# Interface mutations in a minibinder against an ABC transporter domain-containing protein

The target was an ABC transporter domain-containing protein.

Target sequence: MKLEIRNVTKSFKGKIAVNTFSMELQAGECVGLIGPNGAGKSTLIKVISDIINPDVGEVLLNGVKISKMKSEIGYLPQYPNFFHWMTARETLTFMGQLSGLKKEELSKSIPKMLEKVGLRGEENAKVSTFSGGMKQRLGIAQALLHKPSLIVMDEPVSALDPIGRREVLNLIEEIKKDTTILLSTHILSDAEEICERFVIIKDGTKIEDTTITELLHRNSENKLIIETTTKDQKWIEVVKKLPYVKDVEVVGLKIKVKVESIEINKNMLLQNALEHKVNIVKFEMSNDTLEEIFLKLVVQK

Starting binder sequence: SKEEEVLKILRKVALKVIKEYASLPPKAVARIVEEKIKEKLQKQEVNRFLAKLAVVDFVNKIEKLKDEKELKKFAKEIGENI

Computed backbone of the complex, before any changes:
């Protein structure tokens, strides 16, 4: 499957929420749509999920307009809402019947779905008694019940306590094995844990679309951290004199070495350490955190 | 808008149910409305998630009403929007 978002613009009362936004999503990807609150994430997700129409542009799934591909999309709103009087089973029955699934089909699929989302044994419990995390997992069950090829989630964990957050993130990890995922969040650590690719939105526009690996690599500081079992002052003086070494900072048993090219020089420095029989405890690249990179992109762009 | 098209369907179904069943408690009316709306929307080409969001919000409003007087007032208000 291939999702295409082509030059989507959406305004409300003259305020542009999404402005000429384009991206593609391929089968098997788990992509994080990341940005501050108010950046256009929810509006874009609603357009992609065919909840609202764009003012300009289109969304295509496998070359077909999204409005004709409703059975292929699962949608989780940020705050899923439920009938006050219903149990989990009744809730899924309602959604399944609304989707045209027959009662006999639902009697088989609902228990399997409740087990999949970690709500086994809660079939007859009223949703009004559910924690926030349980409600989110039931919302995911609703989104998956008709077996879509794409699930789109709006802030799936942002409002949850730490236990609920962990449970939903673990469920998303299982889902991504069989289903293409687009999720939004304003919390970078959530996206970093489960997504391979970031799309960053600010003020309704796309400012970044890259893999996490590439983003980290592009923002490398060309620094290495080496920790040894004992302080080797002779070796530190050797390192300072290496032609590709720009700076050495020593803190206890650790040295921070700035090099000309980390991809080439990391192996050269490691080989030098081995030749000098240095007993290494840690050898790692010292880069900006993903959070630091994100702040630079959002604040400065 | 897509939402307003769904809401028009909900209002028509609710009006018919309230006219027939206004003497029942609002919670019972809400359940009848829910069932009739589900039957109606199964036959429509509507986004099921948009429909779910709209139906839950709409039917919960009926369920929270106190008595027959409020049901009839609600029916009058939604009738003006058809």
């Amino acid at each position: 499957m291939k999702l295409e978002i082509r030059n989507v613009t959406k305004s409300f009362k003259g305020k542009i929420a999404v402005n000429t936004f384009s991206m593609e999503l391929q089968a098997g990807e788990c992509v994080g749509l990341i940005g501050p609150n108010g950046a256009g994430k929810s509006t874009l997700i609603k357009v992609i999920s065919d909840i609202i129409n764009p003012d300009v542009g289109e969304v295509l799934l496998n070359g077909v307009k999204i409005s004709k591909m409703k059975s292929e999309i699962g949608y989780l709103p940020q705050y899923p809402n439920f009938f006050h009087w219903m149990t989990a089973r009744e809730t899924l029955t309602f959604m399944g019947q609304l989707s045209g699934l027959k009662k006999e089909e639902l009697s088989k699929s609902i228990p399997k779905m409740l087990e999949k989302v970690g709500l086994r044994g809660e079939e007859n419990a009223k949703v009004s008694t559910f924690s926030g995390g349980m409600k989110q997992r039931l919302g995911i069950a609703q989104a998956l019940l008709h077996k879509p090829s794409l699930i789109v989630m709006d802030e799936p964990v942002s409002a949850l306590d730490p236990i609920g957050r962990r449970e939903v993130l673990n469920l998303i990890e299982e889902i991504k094995k069989d289903t293409t995922i687009l999720l939004s969040t304003h919390i970078l650590s959530d996206a970093e844990e489960i997504c391979e690719r970031f799309v960053i939105i600010k003020d309704g526009t796309k400012i970044e679309d890259t893999t996490i690996t590439e983003l980290l690599h592009r923002n490398s500081e060309n620094k290495l951290i080496i920790e040894t079992t004992t302080k080797d002052q002779k070796w530190i003086e050797v390192v300072k004199k290496l032609p590709y070494v720009k700076d050495v900072e020593v803190v206890g048993l650790k040295i921070k070495v700035k090099v000309e090219s980390i991809e080439i020089n990391k192996n050269m420095l490691l080989q030098n350490a081995l030749e000098h029989k240095v007993n290494i405890v840690k050898f790692e690249m010292s880069n900006d955190t993903l959070e630091e990179i994100f702040l630079k992109l959002v604040v400065q762009k | 808008s897509k939402e307003e098209e769904v809401l028009k369907i909900l209002r028509k179904v609710a009006l018919k149910v309230i006219k027939e069943y206004a003497s029942l408690p609002p919670k019972a009316v809400a359940r009848i409305v829910e069932e009739k709306i589900k039957e109606k929307l199964q036959k429509q080409e509507v986004n099921r998630f948009l429909a779910k969001l709209a139906v839950v919000d709409f039917v919960n409003k009926i369920e929270k009403l106190k008595d027959e007087k409020e049901l009839k007032k609600f029916a009058k208000e939604i009738g003006e929007n058809i």

All structures, and all gains, losses and neutral effects, were computed rather than measured.

## 1. Leu53 to Glu and Glu63 to His

Under these mutations in the binder's third helix, the predicted interface became stronger. Leu53 had rested against target Pro77, whereas Glu53 only grazed that residue and target Tyr79, Pro80 and Asn81. His63 lay against target Trp85, as Glu63 had. The contacts did not explain the gain, and neither mutation was tested alone. The variant became the best design so far.

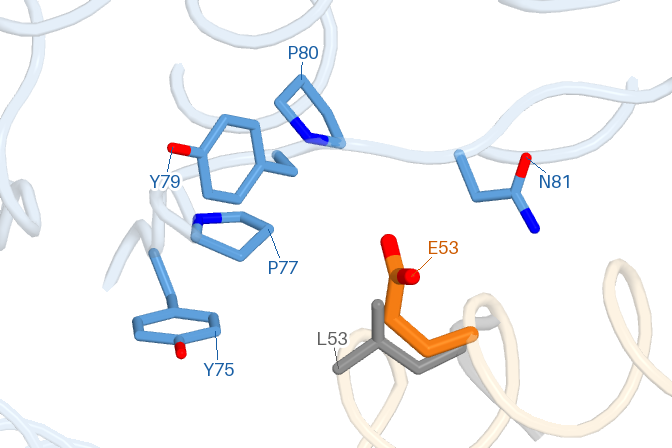
Leu53 to Glu near target Pro77, Tyr79, Pro80 and Asn81, with the old side chain gray, the new one orange and target residues blue. These views use one predicted model apiece and draw its polar contacts as dashes; the discussion ignores those that don't recur across predictions.

## 2. Glu34 to Asp and Arg48 to Leu

With this pair, the binder was predicted to grip the target far worse, and neither mutation was kept. In helix 2, Glu34 had reached target Phe83, Met86 and Phe94, but the shorter Asp34 reached only Phe94. In helix 3, Leu48 stayed beside target Ser99 and His146 but could not reproduce arginine's hydrogen bonds to them. Either loss may have contributed.

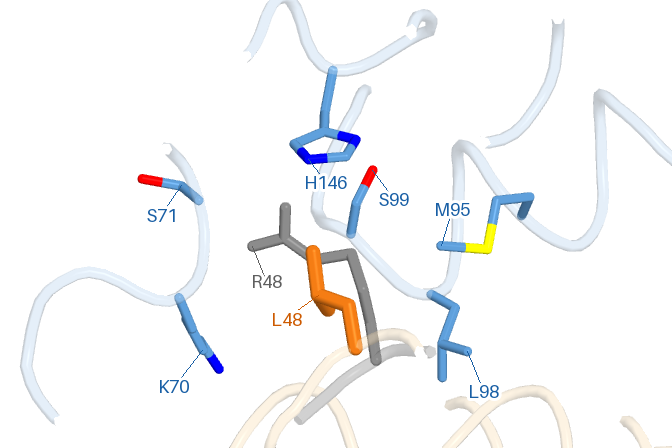
Arg48 to Leu among target Lys70, Met95, Leu98, Ser99 and His146.

## 3. Lys2 to Asn and Arg31 to Ser

According to the prediction, this variant bound worse than the best design so far, and it was dropped. In helix 1, Lys2 had formed a salt bridge with target Asp50 and hydrogen bonds to its backbone and to target Asn53. The neutral Asn2 retained only the bond to Asn53. In helix 2, Ser31 largely lost arginine's contact with target Trp85, so reduced packing was as plausible a cause as the missing salt bridge.

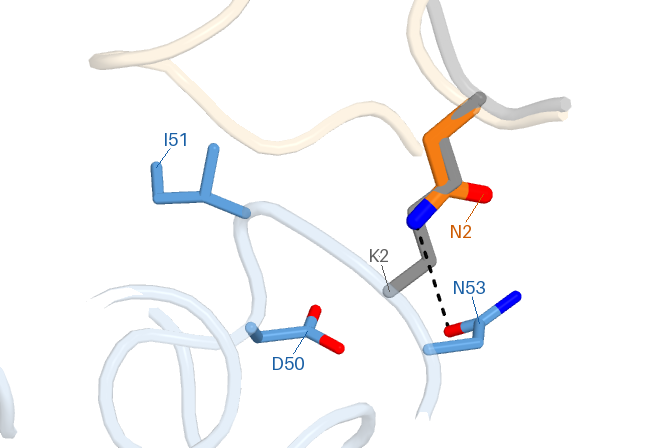
Lys2 to Asn beside target Asp50, Ile51 and Asn53.

## 4. Glu34 to Pro and Lys38 to Val

These helix 2 mutations kept predicted binding about steady and were not adopted. Pro34 preserved the contacts with target Phe83, Met86 and Phe94, suggesting that this hydrophobic patch did not need an acid. Val38 lost lysine's hydrogen bond to target Gln97, but still met target Phe94 and Gln97 and added Leu98, possibly in compensation.

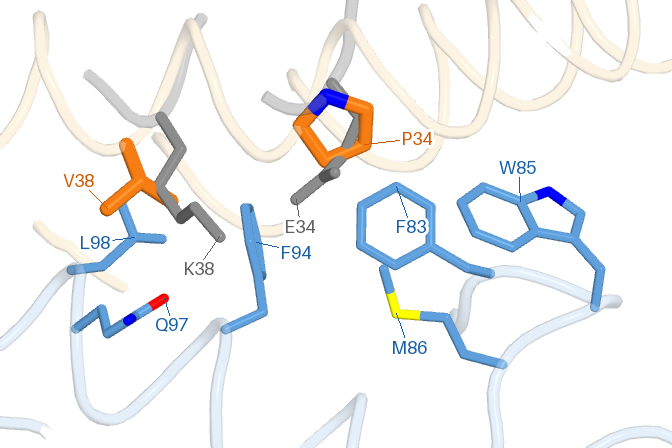
Glu34 to Pro and Lys38 to Val with target Phe83, Met86, Phe94, Gln97 and Leu98.

## 5. Leu41 to Ile and Glu53 to Tyr

Under these mutations, the modelled interface became far weaker, and the variant was discarded. Ile41, in helix 2, maintained leucine's contact with target Leu98. Tyr53 engaged the target more than glutamate had, lying against Pro77 and Pro80 and hydrogen-bonding to Gln142. Elsewhere, binder Glu34, Gln42 and Arg48 lost some packing, so the new shapes may have disturbed the wider fit.

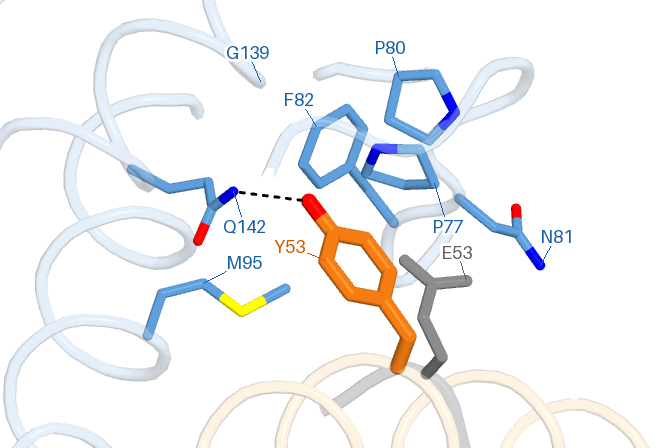
Glu53 to Tyr near target Pro77, Pro80 and Gln142.

## 6. Asn47 to Trp and Phe49 to Trp

With both tryptophans, the binder's predicted grip was far worse, and they were rejected. In the loop before helix 3, Trp47 lost asparagine's hydrogen bonds to the backbone of target Ser49 and Asp50. Binder Phe49 had sat among target Gly74, Tyr75, Met95, Ala143 and His146. Trp49 kept Tyr75 but shifted toward target Ser49 and Ile51, perhaps because the larger ring did not fit the original site.

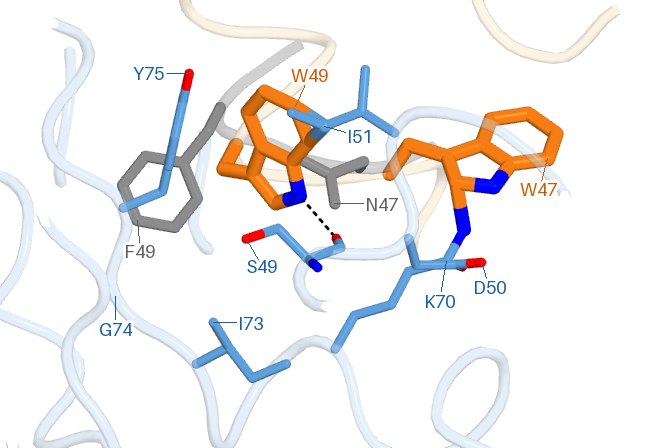
Phe49 to Trp and Asn47 to Trp with target Ser49, Asp50, Ile51, Lys70 and Tyr75.

## 7. Lys2 to Ile, Val46 to Glu, Val55 to Leu and Val56 to Trp

This variant was predicted to bind far worse than the best design so far and was set aside. It could not be placed reliably on the target, so its contacts were unknown. Previously, Val46 had only brushed target Lys70, Val55 had met target Phe83 and Phe94, and Val56 had lain against target Asn81, Phe82 and Phe83. Crowding by Trp56 and removal of the Lys2 charge were possible causes.

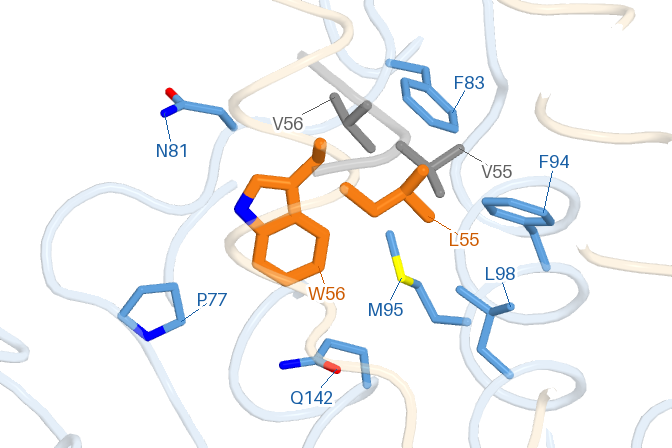
Val56 to Trp and Val55 to Leu with target Asn81, Phe83, Phe94 and Met95.

## 8. Glu34 to Ala, Glu45 to Asp, Phe49 to Asn and Val55 to Leu

Here the mutations raised predicted binding, and the variant became the best design so far. Ala34 placed a small nonpolar group against target Phe83, Trp85 and Phe94. In the loop, Asp45 formed a salt bridge with target Lys70, which Glu45 had scarcely reached. Asn49 gave up much of phenylalanine's packing but stayed on target Tyr75 and hydrogen-bonded to the backbone of target Ile73. Leu55, like valine, met target Phe83 and Phe94.

The new polar contacts and the removal of an acid from the aromatic patch may all have helped, but no mutation could be credited alone. The gain came although binder Arg48 exchanged its hydrogen bonds to target Ser99 and His146 for a bond to the target Leu98 backbone.

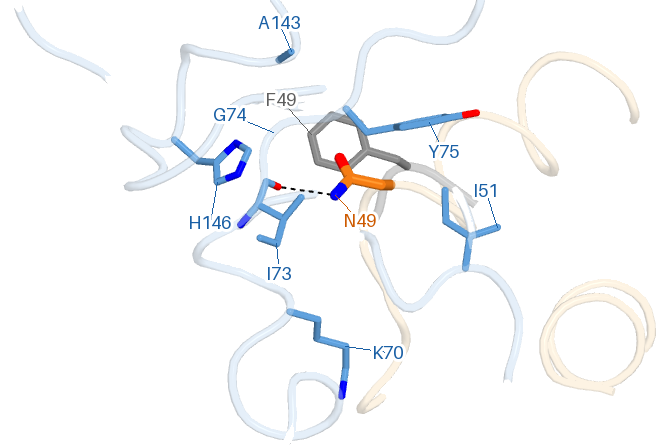
Phe49 to Asn among target Ile73, Gly74, Tyr75, Ala143 and His146.

## 9. Lys2 to His, Ala34 to Phe, Leu41 to Ile and Asp57 to Val

Under this set, the computed interface became far weaker, and none of it was retained. His2 lost the salt bridge to target Asp50, Ile41 drew back from target Leu98, and Val57 in helix 3 lost aspartate's hydrogen bond to target Asn81. Phe34 remained on the aromatic patch, trading target Trp85 for Met86. Its added hydrophobic surface apparently did not offset the other changes.

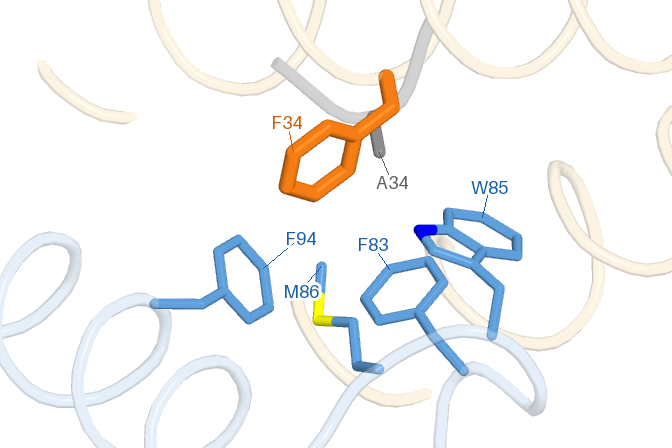
Ala34 to Phe beside target Phe83, Trp85, Met86 and Phe94.

## 10. Asn47 to Gly and Val59 to Ala

With these smaller residues, the predicted grip was about the same, and the best design so far stood. Gly47 gave up the hydrogen bonds to the backbone of target Ser49 and Asp50. Ala59, in helix 3, kept target Phe83 but lost Trp85, which binder Ala30 now contacted. The lost interactions therefore appeared dispensable or replaceable.

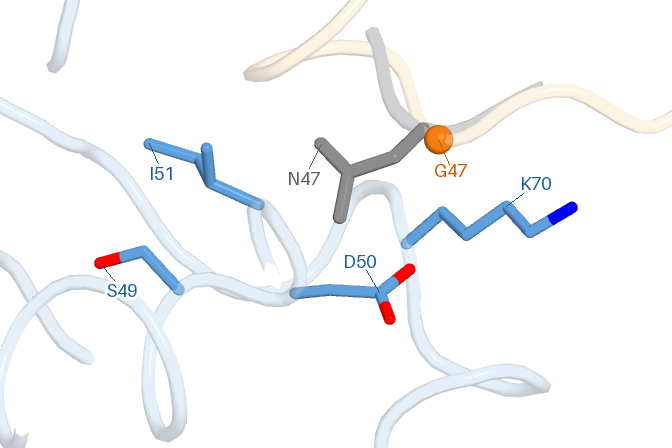
Asn47 to Gly near target Ser49, Asp50 and Lys70.

## 11. Lys2 to Glu, Ala34 to Met, Leu41 to Phe and Asn47 to Gln

In the prediction, this variant bound far worse than the best design so far, and it was dropped. Glu2 replaced the salt bridge to target Asp50 with a nearby negative charge, making repulsion a likely contributor. Met34 exchanged target Trp85 for Met86, Phe41 stayed on target Leu98, and Gln47 kept the backbone bond to target Ser49 but not to Asp50.

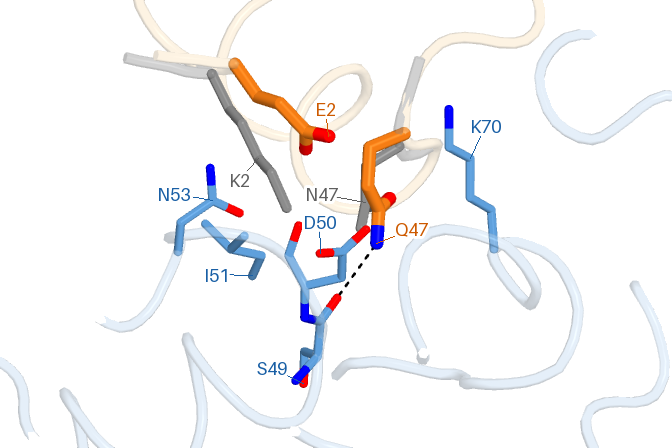
Asn47 to Gln and Lys2 to Glu with target Ser49, Asp50, Asn53 and Lys70.

## 12. Ala30 to Ile and Asp45 to Tyr

This pair lowered predicted binding and was not carried forward. In helix 2, Ile30 remained at the fringe of target Trp85, like alanine. Tyr45 lay against target Lys70 and hydrogen-bonded to the backbone of target Lys68, but these contacts may not have repaid the loss of aspartate's salt bridge. Binder Ala34 also lost contact with target Trp85.

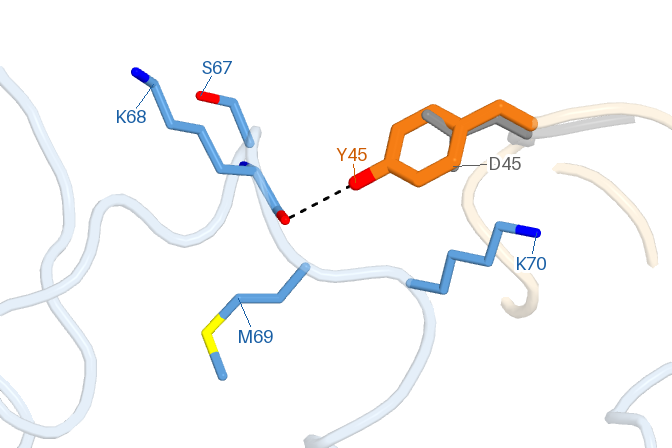
Asp45 to Tyr beside target Ser67, Lys68, Met69 and Lys70.

## 13. Val56 to Leu and Lys64 to Tyr

Under these helix 3 mutations, the modelled interface became neither clearly stronger nor weaker, and they were not adopted. Leu56 kept valine's contacts with target Asn81, Phe82 and Phe83 and extended to Met95, suggesting room for a modestly larger aliphatic group. Tyr64 only skimmed target His84, against which lysine had packed.

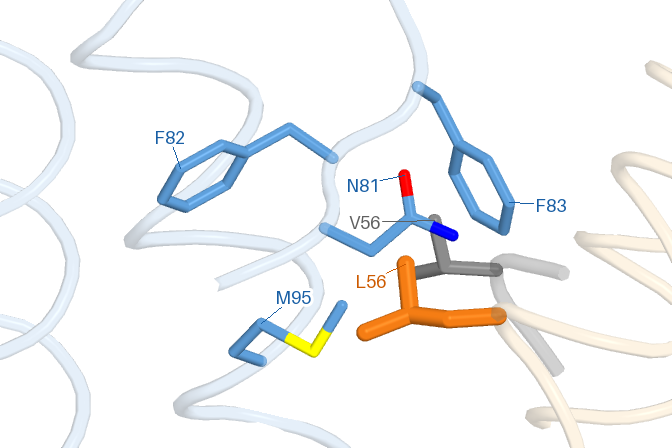
Val56 to Leu with target Asn81, Phe82, Phe83 and Met95.

## 14. Ala34 to Thr, Gln42 to Glu, Asn47 to Asp and Arg48 to Met

With these mutations, the binder was expected to grip far worse, and the variant was rejected. Thr34 kept alanine's aromatic partners. Glu42 in helix 2 and Met48 lacked side-chain donors and lost the hydrogen bonds to the target backbone at Gln97 and Leu98, respectively. Asp47 brought a negative charge close to target Asp50. Repulsion and the lost bonds offered the likeliest explanation.

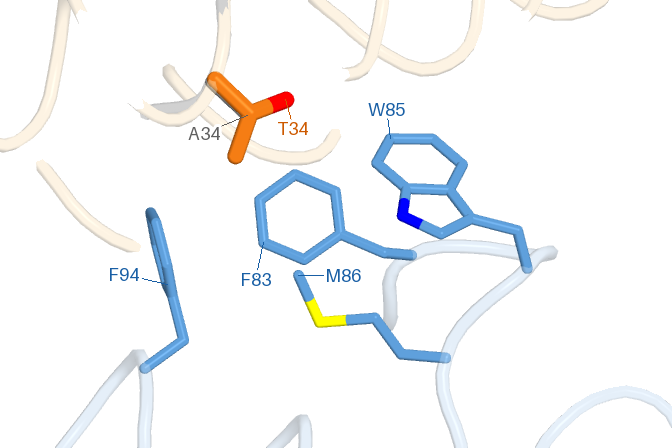
Ala34 to Thr near target Phe83, Trp85, Met86 and Phe94.

## 15. Lys2 to Arg, Leu41 to Phe, Gln42 to Met and Asn47 to Asp

This variant was computed to bind far worse than the best design so far and was discarded. Arg2 preserved the salt bridge with target Asp50 and added a bond to the target Ile52 backbone, while Phe41 still met target Leu98. However, Met42 could not bond to the target Gln97 backbone, and Asp47 again approached target Asp50. Since glycine had been tolerated at binder position 47, the charge probably mattered more there than the missing hydrogen bonds.

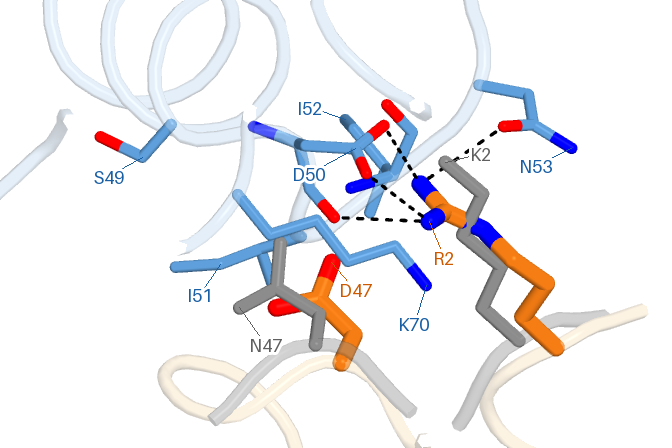
Lys2 to Arg and Asn47 to Asp with target Asp50, Ile52, Asn53 and Lys70.

## 16. Leu55 to Gln and Val59 to Lys

Here the mutations sharply lowered predicted binding, and neither was kept. No dependable bound arrangement emerged. Leu55 had covered target Phe83 and Phe94, and Val59 target Phe83 and Trp85. Burying an amide and a charge against these rings would cost favorable interactions with water, which may explain the decline.

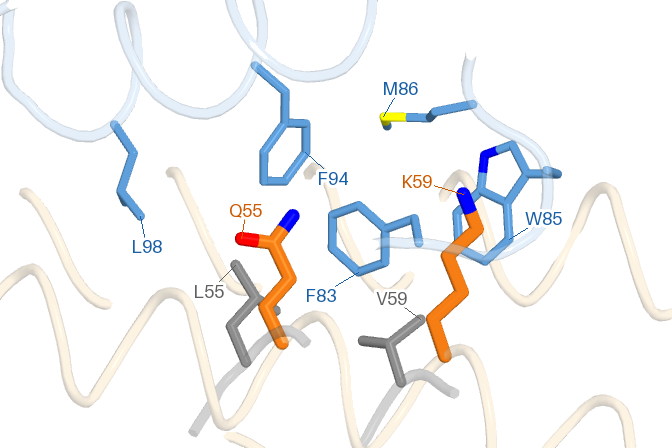
Leu55 to Gln and Val59 to Lys, overlaid on the earlier design's pose, with target Phe83, Trp85 and Phe94.

## 17. Lys2 to Leu, Lys38 to Ser, Leu41 to Phe and Val46 to Ala

Under these mutations, the predicted interface became far weaker, and the variant was dropped. Leu2 touched target Asn53 but lost all of lysine's polar contacts. The short Ser38 retained target Phe94 but no longer reached Gln97 or Leu98. Phe41 stayed on target Leu98 and Ala46 remained marginal to target Lys70, so the visible losses pointed mainly to binder positions 2 and 38.

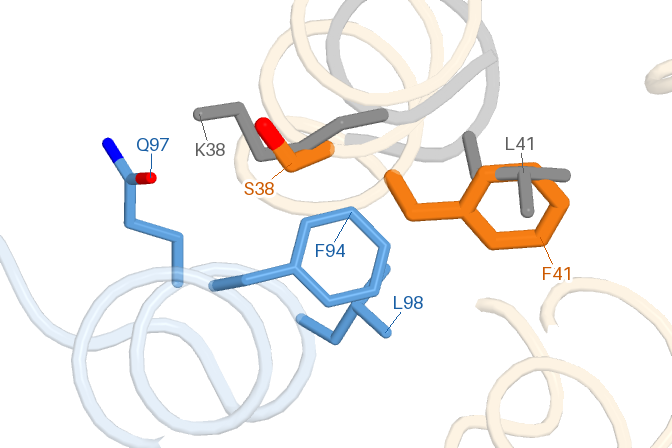
Lys38 to Ser and Leu41 to Phe beside target Phe94, Gln97 and Leu98.

## Final design and the target's preferences

Variant 8 was the best overall and was predicted to bind far better than the starting design. It combined Leu53 to Glu and Glu63 to His with Glu34 to Ala, Glu45 to Asp, Phe49 to Asn and Val55 to Leu.

Final binder sequence: SKEEEVLKILRKVALKVIKEYASLPPKAVARIVAEKIKEKLQKQDVNRNLAKEALVDFVNKIHKLKDEKELKKFAKEIGENI

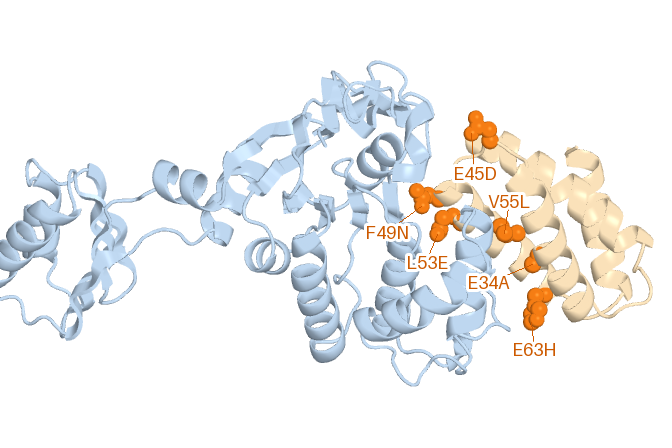
The final complex, with the target pale blue, the binder pale orange and side chains that differ from the start as orange spheres.

Every variant combined mutations, so preferences at single positions remained inferences. Against target Phe83, Trp85 and Phe94, the predictions favored small or medium nonpolar binder residues: Ala34, Leu55, Val or Leu at 56, and Val or Ala at 59. Binder Leu41 covered target Leu98, and every variant with Ile or Phe there fared far worse.

Around this patch, the predictions favored complementary charges, with binder Lys2 facing target Asp50 and binder Asp45 facing target Lys70. They also favored hydrogen-bond donors at binder Gln42, Arg48 and Asn49, which reached the target backbone at Gln97, Leu98 and Ile73.

The predictions disfavored acids at binder positions 2 and 47, loss of the salt bridges, polar replacements at 55 and 59 together, and combinations placing tryptophan at 47, 49 or 56.